Antibody Substitutions Against a Resolvase HTH Domain-Containing Protein

The target is a resolvase HTH domain-containing protein from Eubacterium, with the sequence: MDPYEQIRLLEDQLQTKKEYISKLEAQLEAQNSRGAGRKRKLNSKDIELIKSYRAKGCTYAEIAENFGLSVGSVYNYCNH

The starting antibody Fv, numbered sequentially along each chain, is: VH: QVQLVQSGAEVKKPGASVKVSCKASGYNFRMYNMNWVRQAPGQGLEWMGWIQALLEKTDYAQKVQGRVTMTADTSTSTAYMDLRSLRSDDTAVYYCARSNPGHADGGMDVWGQGTTVTVSS VL: DIVMTQTPLSLSVTPGQPASISCKSSQSLVDDDGDTYLYWYLQKPGQPPQLLIYEASERFSGVPDRFSGSGSGTDFTLKISRVEAEDVGIYYCMQNLQSPYTFGQGTKVEIK

Here is the predicted structure of the unmutated complex.
Amino acid sequence: MDPYEQIRLLEDQLQTKKEYISKLEAQLEAQNSRGAGRKRKLNSKDIELIKSYRAKGCTYAEIAENFGLSVGSVYNYCNH
Amino acid sequence: QVQLVQSGAEVKKPGASVKVSCKASGYNFRMYNMNWVRQAPGQGLEWMGWIQALLEKTDYAQKVQGRVTMTADTSTSTAYMDLRSLRSDDTAVYYCARSNPGHADGGMDVWGQGTTVTVSS
Amino acid sequence: DIVMTQTPLSLSVTPGQPASISCKSSQSLVDDDGDTYLYWYLQKPGQPPQLLIYEASERFSGVPDRFSGSGSGTDFTLKISRVEAEDVGIYYCMQNLQSPYTFGQGTKVEIK
């Protein structure tokens, strides 16, 4: 195998390993977030805070990320 | 990556004021509370208050009420703590620390490196 | 103000042995919705505090599973199942149920 082909093969293998490591890190973070960042049951103060952020111009997506909620949940709290 | 970087050490005389800055990066600064916590030499932690920049809301510990002003500039993602009428017992390391009021881990999860303020005559 | 009382204030531990720290609050840290506003922080020498435990028993992201929190109401415990050299520092409990947020006095953990 010529040296150029060998370098190219090793680079492909490295990229594949990097992608796999990234996937494992994401899985580990998801596991830790479930254990460490468990979604808390919302109370009336949380709902008022959600509405206040919305009134100040935050998007539903921003609020959802901040509270660990779905976008649909945030929309419902703001509109019902 | 989330980071809080504070201004440098200060040496002040009694009766002066000090303004400590805390520059945030890597997160949505305007939606978090920025807390200020101080630690006198060899002592424990004392919460001073927080500011929520977007809602323009503050909450100050009664012990420092009337002497402290916390502000934030969302355009620079920087929080400030201004402590006036300094006394020798204000000598401490001052920390900024963010907290997310809307999340289950609403503790102070990221802290600045601390700013030493020395008040001596 | 809610008073947070830690015991012991100092703890010297043989490496690999367990450690246990008590935190008692002057009033319940449980709100009307059943949420508990109790946190544990570690301040390693020369460093700012770092969050270990939230909601009395939940480990923060990246915290080793040798750390565990328990308790409810007014009585809380932090346990380290096998103390390592990197666990040296001062441990604080904290409440944010009501303003002002208050810390315990701290428990210094050392290796003997």

All structures and binding outcomes here are predicted by computation, and none is measured.

The first mutant has asparagine in place of heavy-chain Met31 (CDR-H1) and histidine in place of light-chain Asp33 (CDR-L1). It ranks far worse than the starting design, which remains the reference, the best design so far. Met31 lies against the target's Tyr53, Cys58, Glu62, Ile63 and Asn66, while Asp33 only grazes target Asn43. A short, polar asparagine probably covers the methionine's patch poorly, but the mutant cannot be placed reliably on the target.

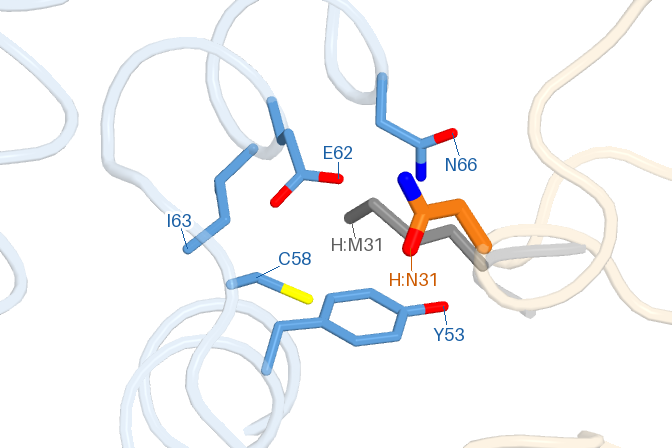
Asparagine (new, orange) in place of heavy-chain Met31 (old, gray), overlaid on the earlier pose beside target Tyr53, Cys58 and Ile63 (blue). Dashes in these pictures mark polar contacts in a single prediction; a bond that most other predictions lack is treated as absent in the text.

With tyrosine in place of heavy-chain Gln52 and valine in place of heavy-chain Leu55, both in CDR-H2, predicted affinity falls sharply. In the reference, Gln52 hydrogen-bonds to target Tyr53, and Leu55 rests on target Ser52 and Tyr53. A ring might crowd this spot and valine might not reach it, though the new pose is too uncertain to tell. Neither is kept.

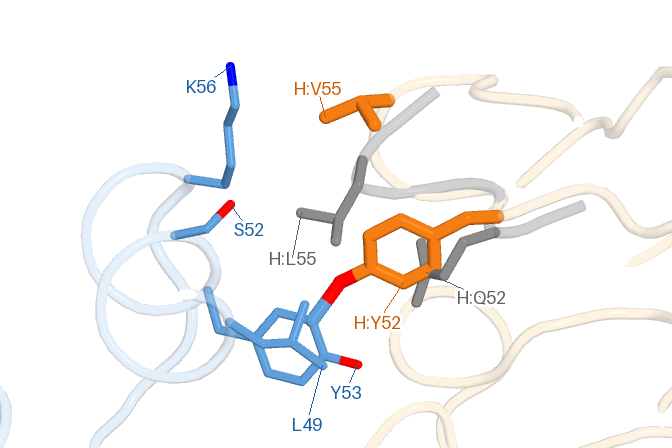
Heavy-chain Tyr52 and Val55 in place of glutamine and leucine, with target Ser52 and Tyr53.

Next, CDR-H3 receives glycine in place of heavy-chain Pro101 and arginine in place of heavy-chain Asp105. This mutant ranks better and becomes the reference. Glycine gives up most of proline's packing against target Leu49, and arginine merely brushes target Phe67 and Gly68, where aspartate had no lasting contact. However, the pose shifts and hydrogen bonds appear elsewhere: the heavy-chain His103 backbone to target Asp46, light-chain Asp31 to target Asn43, and light-chain Asp33 to the backbone of target Ser44. The benefit may therefore be indirect, through a reseated antibody.

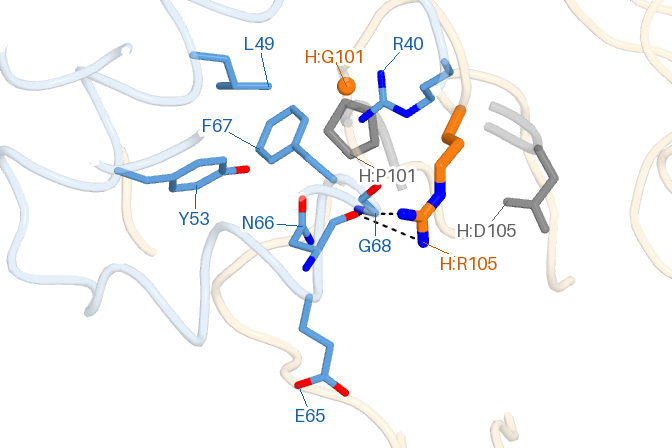
Heavy-chain Gly101 and Arg105 in place of proline and aspartate, with target Leu49, Phe67 and Gly68.

Phenylalanine in place of both heavy-chain Met31 and Leu54 (CDR-H2), with glutamate in place of light-chain Asp33, makes the modelled interaction stronger. All three enter the reference. Phe31 covers the same patch as methionine, and Phe54 adds target Cys58 to leucine's contacts with target Tyr53 and Lys56. Glu33 keeps the hydrogen bonds to target Ser44 and now packs against it too. Heavy-chain Glu56 gains a salt bridge to target Lys56, while heavy-chain Asn28 loses its bond to target Glu62. Fuller packing is a plausible cause, but no single substitution can be credited.

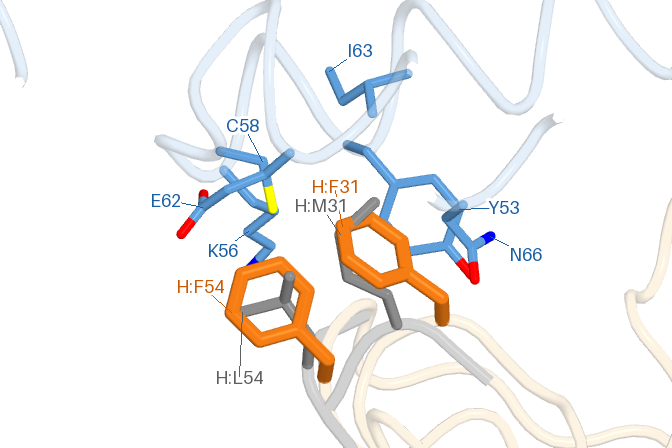
Phenylalanines in place of heavy-chain Met31 and Leu54, with target Tyr53, Lys56, Cys58 and Ile63.

Now take phenylalanine in place of heavy-chain Gln52, asparagine in place of heavy-chain His103 and glutamine in place of light-chain Glu33. The mutant ranks far worse and is dropped. It has no dependable pose, so only chemistry can guide us. Phenylalanine cannot supply glutamine's hydrogen bond to target Tyr53, and the other two substitutions remove a ring and a negative charge beside target Asn43.

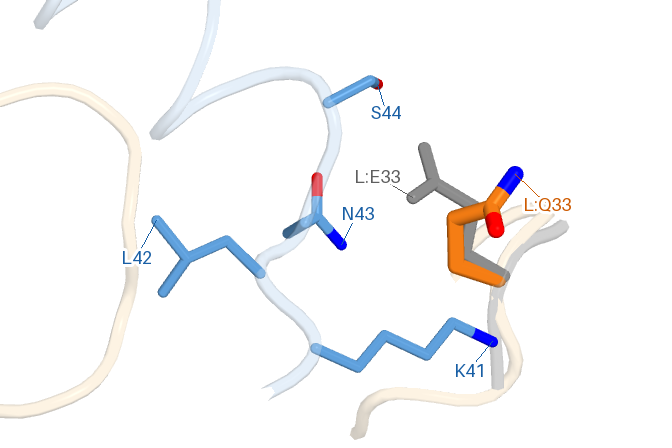
Glutamine in place of light-chain Glu33, overlaid on the earlier pose near target Asn43 and Ser44.

Another mutant carries histidine in place of heavy-chain Arg30 (CDR-H1), glycine in place of heavy-chain Leu55 and serine in place of light-chain Leu97 (CDR-L3). Predicted affinity falls steeply, and the reference stands. His30 lacks arginine's backbone hydrogen bond to target Tyr53, Gly55 forfeits the packing against target Ser52, Tyr53 and Lys56, and Ser97 loses a faint contact with target Lys45. Bonds from heavy-chain Gln52 and Glu56 and light-chain Asp31 also vanish, suggesting a wider loosening.

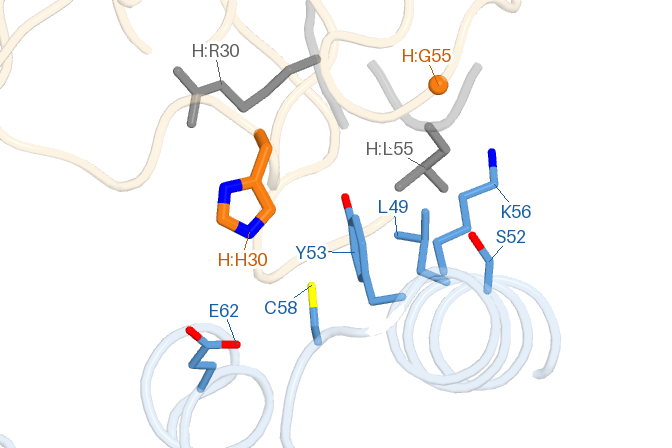
Heavy-chain His30 and Gly55 in place of arginine and leucine, with target Ser52, Tyr53 and Lys56.

With tryptophan in place of heavy-chain Tyr32 and methionine in place of heavy-chain Gln52, the modelled interaction gets much weaker, so both are discarded. Either ring at position 32 only skims target Tyr53 and Asn66. Methionine, however, trades the hydrogen bond to Tyr53 for packing against target Leu49. That lost bond is the likelier cause, and a new salt bridge from light-chain Glu55 to target Arg40 does not rescue the mutant.

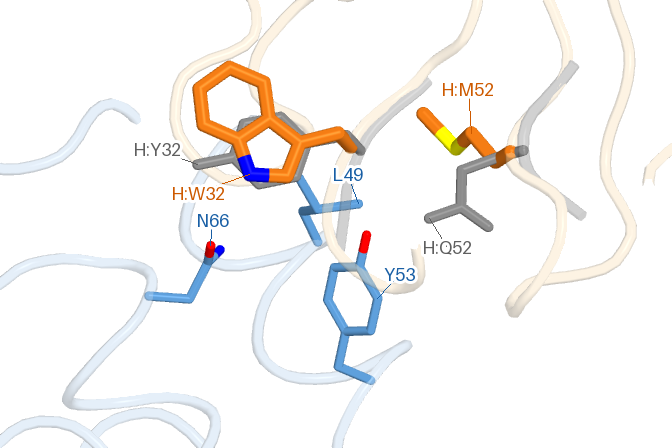
Heavy-chain Trp32 and Met52 in place of tyrosine and glutamine, with target Leu49, Tyr53 and Asn66.

Tyrosine in place of heavy-chain Phe54 and aspartate in place of heavy-chain Glu56 leave predicted affinity about level, and the reference is retained. Tyrosine preserves the ring's packing and adds a hydrogen bond to the backbone of target Lys56, while aspartate maintains the salt bridge to that lysine. The pose shifts, and heavy-chain Ala104 loses its backbone bond to target Asp46. Conserving the ring and the charge appears sufficient here.

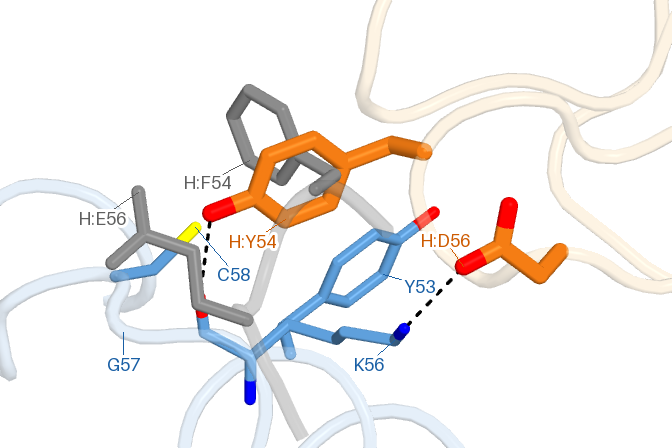
Heavy-chain Tyr54 and Asp56 in place of phenylalanine and glutamate, with target Tyr53, Lys56 and Cys58.

A mutant with isoleucine in place of heavy-chain Phe54 and tyrosine in place of light-chain Asp35 (CDR-L1) ranks far worse and is set aside. Isoleucine still meets target Tyr53 but no longer packs against Lys56 or Cys58. Tyr35 bonds to the backbone of target Lys41 and leans on target Asn43, which loses its hydrogen bonds from both light-chain Asp35 and Asp31. Either the thinner packing or the broken polar network could be responsible.

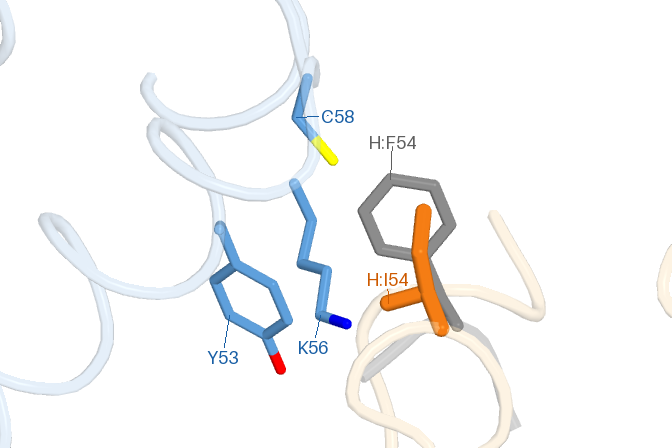
Isoleucine in place of heavy-chain Phe54, superposed in the new pose with target Tyr53, Lys56 and Cys58.

In the light chain, put arginine in place of Tyr37 (CDR-L1) and histidine in place of Leu97. The modelled interaction gets far weaker, and neither is adopted. Tyr37 hydrogen-bonds to target Asn43 and lies against target Lys45, whereas arginine hardly reaches Asn43. His97 loses leucine's marginal contact with Lys45. As the pose shifts, light-chain Glu33 also stops packing against target Ser44, so the tyrosine may help seat this loop.

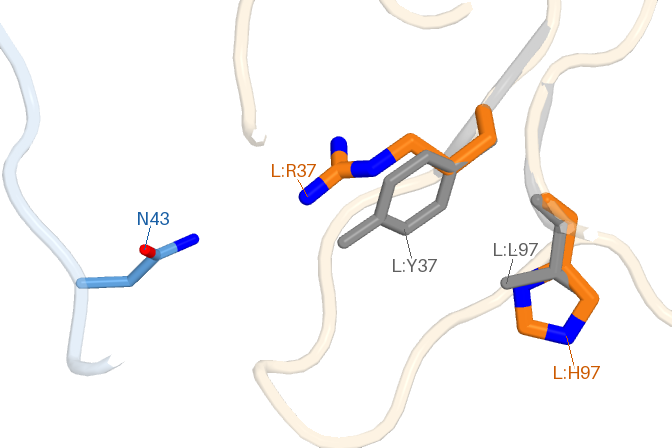
Light-chain Arg37 and His97 in place of tyrosine and leucine, superposed in the new pose with target Asn43.

With aspartate in place of heavy-chain Asn28 (CDR-H1) and threonine in place of heavy-chain His103, predicted affinity rises, giving a new reference. Asp28 lightly touches target Asn66, where asparagine had no stable contact. Thr103 packs against target Asp46, replacing histidine's backbone bond to that residue and its packing against target Asn43. Heavy-chain Ala104 also loses its bond to Asp46. These contacts do not readily explain the gain.

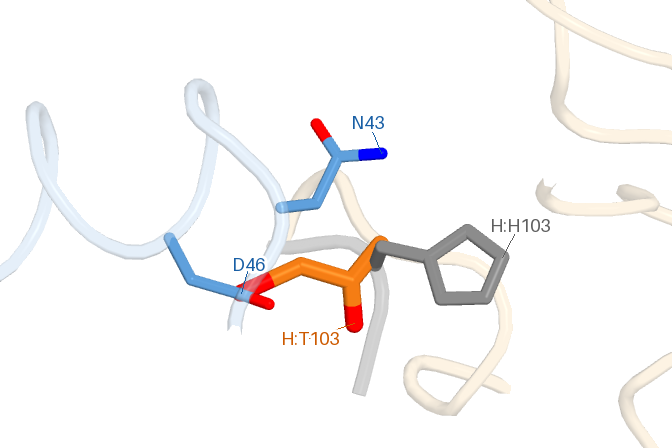
Threonine in place of heavy-chain His103, with target Asn43 and Asp46.

The heavy chain next takes asparagine in place of Gln52, leucine in place of Phe54 and arginine in place of Gly102. This mutant ranks about the same and is not carried forward. Asparagine preserves the hydrogen bond to target Tyr53, consistent with a preference for an amide, while leucine gives up target Cys58. Where glycine only grazed target Lys45, arginine packs against target Asp46 and Phe67 and bonds to the backbone of Asn66 and Phe67. Gains and losses, here and elsewhere, may cancel.

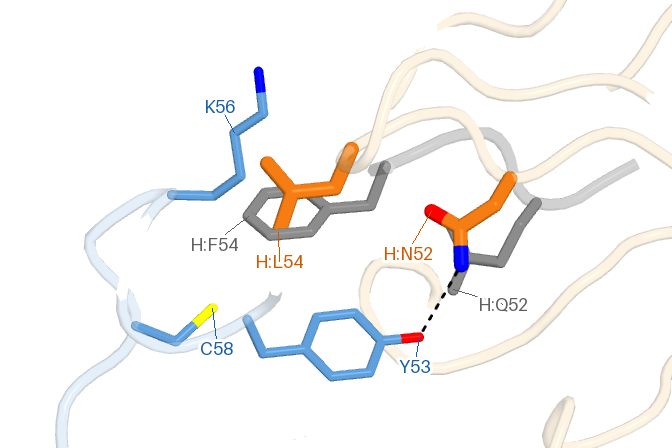
Heavy-chain Asn52 and Leu54 in place of glutamine and phenylalanine, with target Tyr53, Lys56 and Cys58.

Consider arginine in place of heavy-chain Glu56, serine in place of light-chain Asp31 and asparagine in place of light-chain Tyr37. Predicted affinity falls a long way, leaving the reference unchanged. The salt bridge to target Lys56 becomes a pairing of positive charges, and both light-chain positions lose their hold on target Asn43, with position 37 also releasing target Lys45. The pose shifts, and repulsion and missing hydrogen bonds may both contribute.

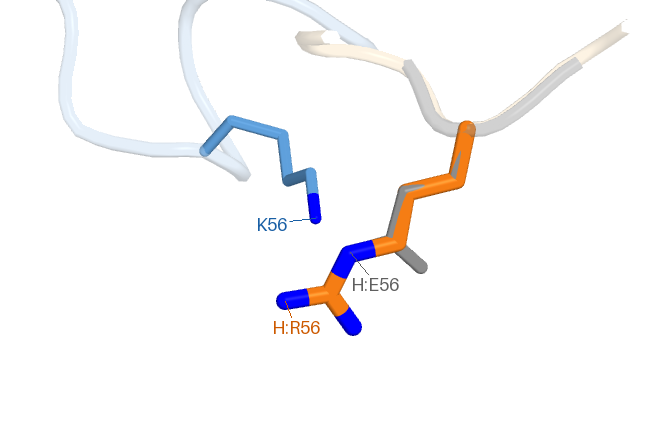
Arginine in place of heavy-chain Glu56, superposed in the new pose with target Lys56.

Glutamine in place of heavy-chain Phe31 and serine in place of heavy-chain Gly101 make the modelled interaction much weaker, and neither is kept. Glutamine bonds to the backbone of target Glu62 but loses the ring's packing against Glu62 and Ile63. Serine, like glycine, makes only glancing contact. New polar bonds seem a poor exchange for hydrophobic cover, although serine could also restrict CDR-H3.

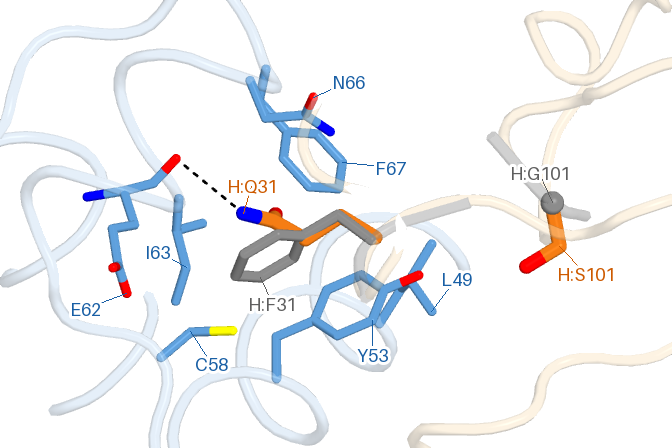
Heavy-chain Gln31 and Ser101 in place of phenylalanine and glycine, superposed in the new pose with target Leu49, Glu62 and Ile63.

With phenylalanine in place of Tyr32 and tyrosine in place of both Thr103 and Arg105, all in the heavy chain, predicted affinity holds roughly steady, and the reference stays. Phe32, like tyrosine, only skims the target. Tyr103 exchanges threonine's packing against target Asp46 for a backbone bond to it and packing against target Asn43. Arg105 sits against the positive target Arg40, whereas Tyr105 rests on target Lys39. The pose shifts, heavy-chain Ala104 regains its bond to Asp46, and light-chain Glu33 stops packing against Asn43, so the changes may offset one another.

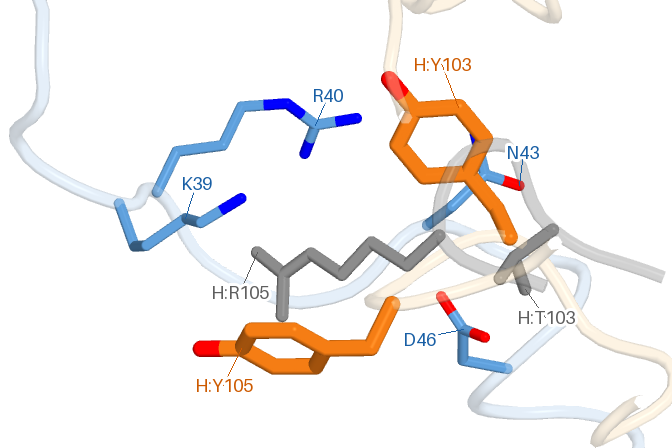
Tyrosines in place of heavy-chain Thr103 and Arg105, with target Lys39, Arg40, Asn43 and Asp46.

A mutant with asparagine in place of both heavy-chain Asp28 and light-chain Glu33 ranks far worse and is rejected. Asn28 loses a faint contact with target Asn66. Asn33 loses the hydrogen bonds to target Ser44 and most of the packing against Asn43 and Ser44. The light-chain loss looks more important, but the two effects are not separated.

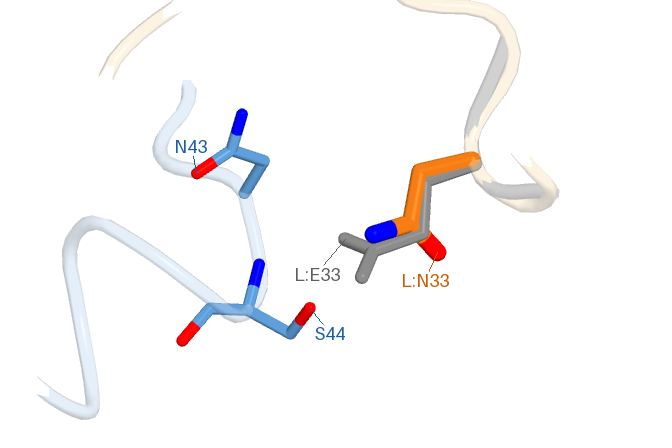
Asparagine in place of light-chain Glu33, superposed in the new pose with target Asn43 and Ser44.

The best design overall carries heavy-chain Asp28, Phe31, Phe54, Gly101, Thr103 and Arg105, together with light-chain Glu33. It ranks far better than the starting antibody, and its interface is predicted with confidence. Its sequence is: VH: QVQLVQSGAEVKKPGASVKVSCKASGYDFRFYNMNWVRQAPGQGLEWMGWIQAFLEKTDYAQKVQGRVTMTADTSTSTAYMDLRSLRSDDTAVYYCARSNGGTARGGMDVWGQGTTVTVSS VL: DIVMTQTPLSLSVTPGQPASISCKSSQSLVDDEGDTYLYWYLQKPGQPPQLLIYEASERFSGVPDRFSGSGSGTDFTLKISRVEAEDVGIYYCMQNLQSPYTFGQGTKVEIK

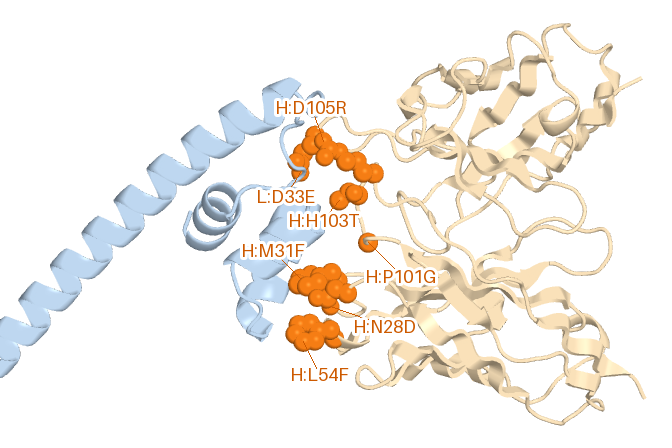
The final complex, with the target in pale blue, the antibody in pale orange and the side chains that differ from the start as orange spheres.

The predictions favor a binder that engages two parts of this target, although each preference is inferred from substitutions made in combination. Around target Tyr53, Lys56 and Cys58, they favor a large hydrophobic side chain at heavy-chain position 31, an amide at 52 to hydrogen-bond with Tyr53, an aromatic ring at 54 (leucine is tolerated), leucine at 55 and an acid at 56 to pair with the lysine. Around target Asn43, Ser44 and Lys45, they favor a polar network of acids at light-chain positions 31, 33 and 35 and tyrosine at 37. CDR-H3 appears more permissive, with glycine at heavy-chain position 101 in the best design and several side chains accepted at 102, 103 and 105.

In the heavy chain, the predictions argue against a polar amide at 31, an aromatic ring or methionine at 52, isoleucine at 54, a smaller side chain at 55 and a positive charge at 56. In the light chain, they argue against replacing the acids or the tyrosine of CDR-L1 that hold target Asn43 and Ser44 with other kinds of side chain.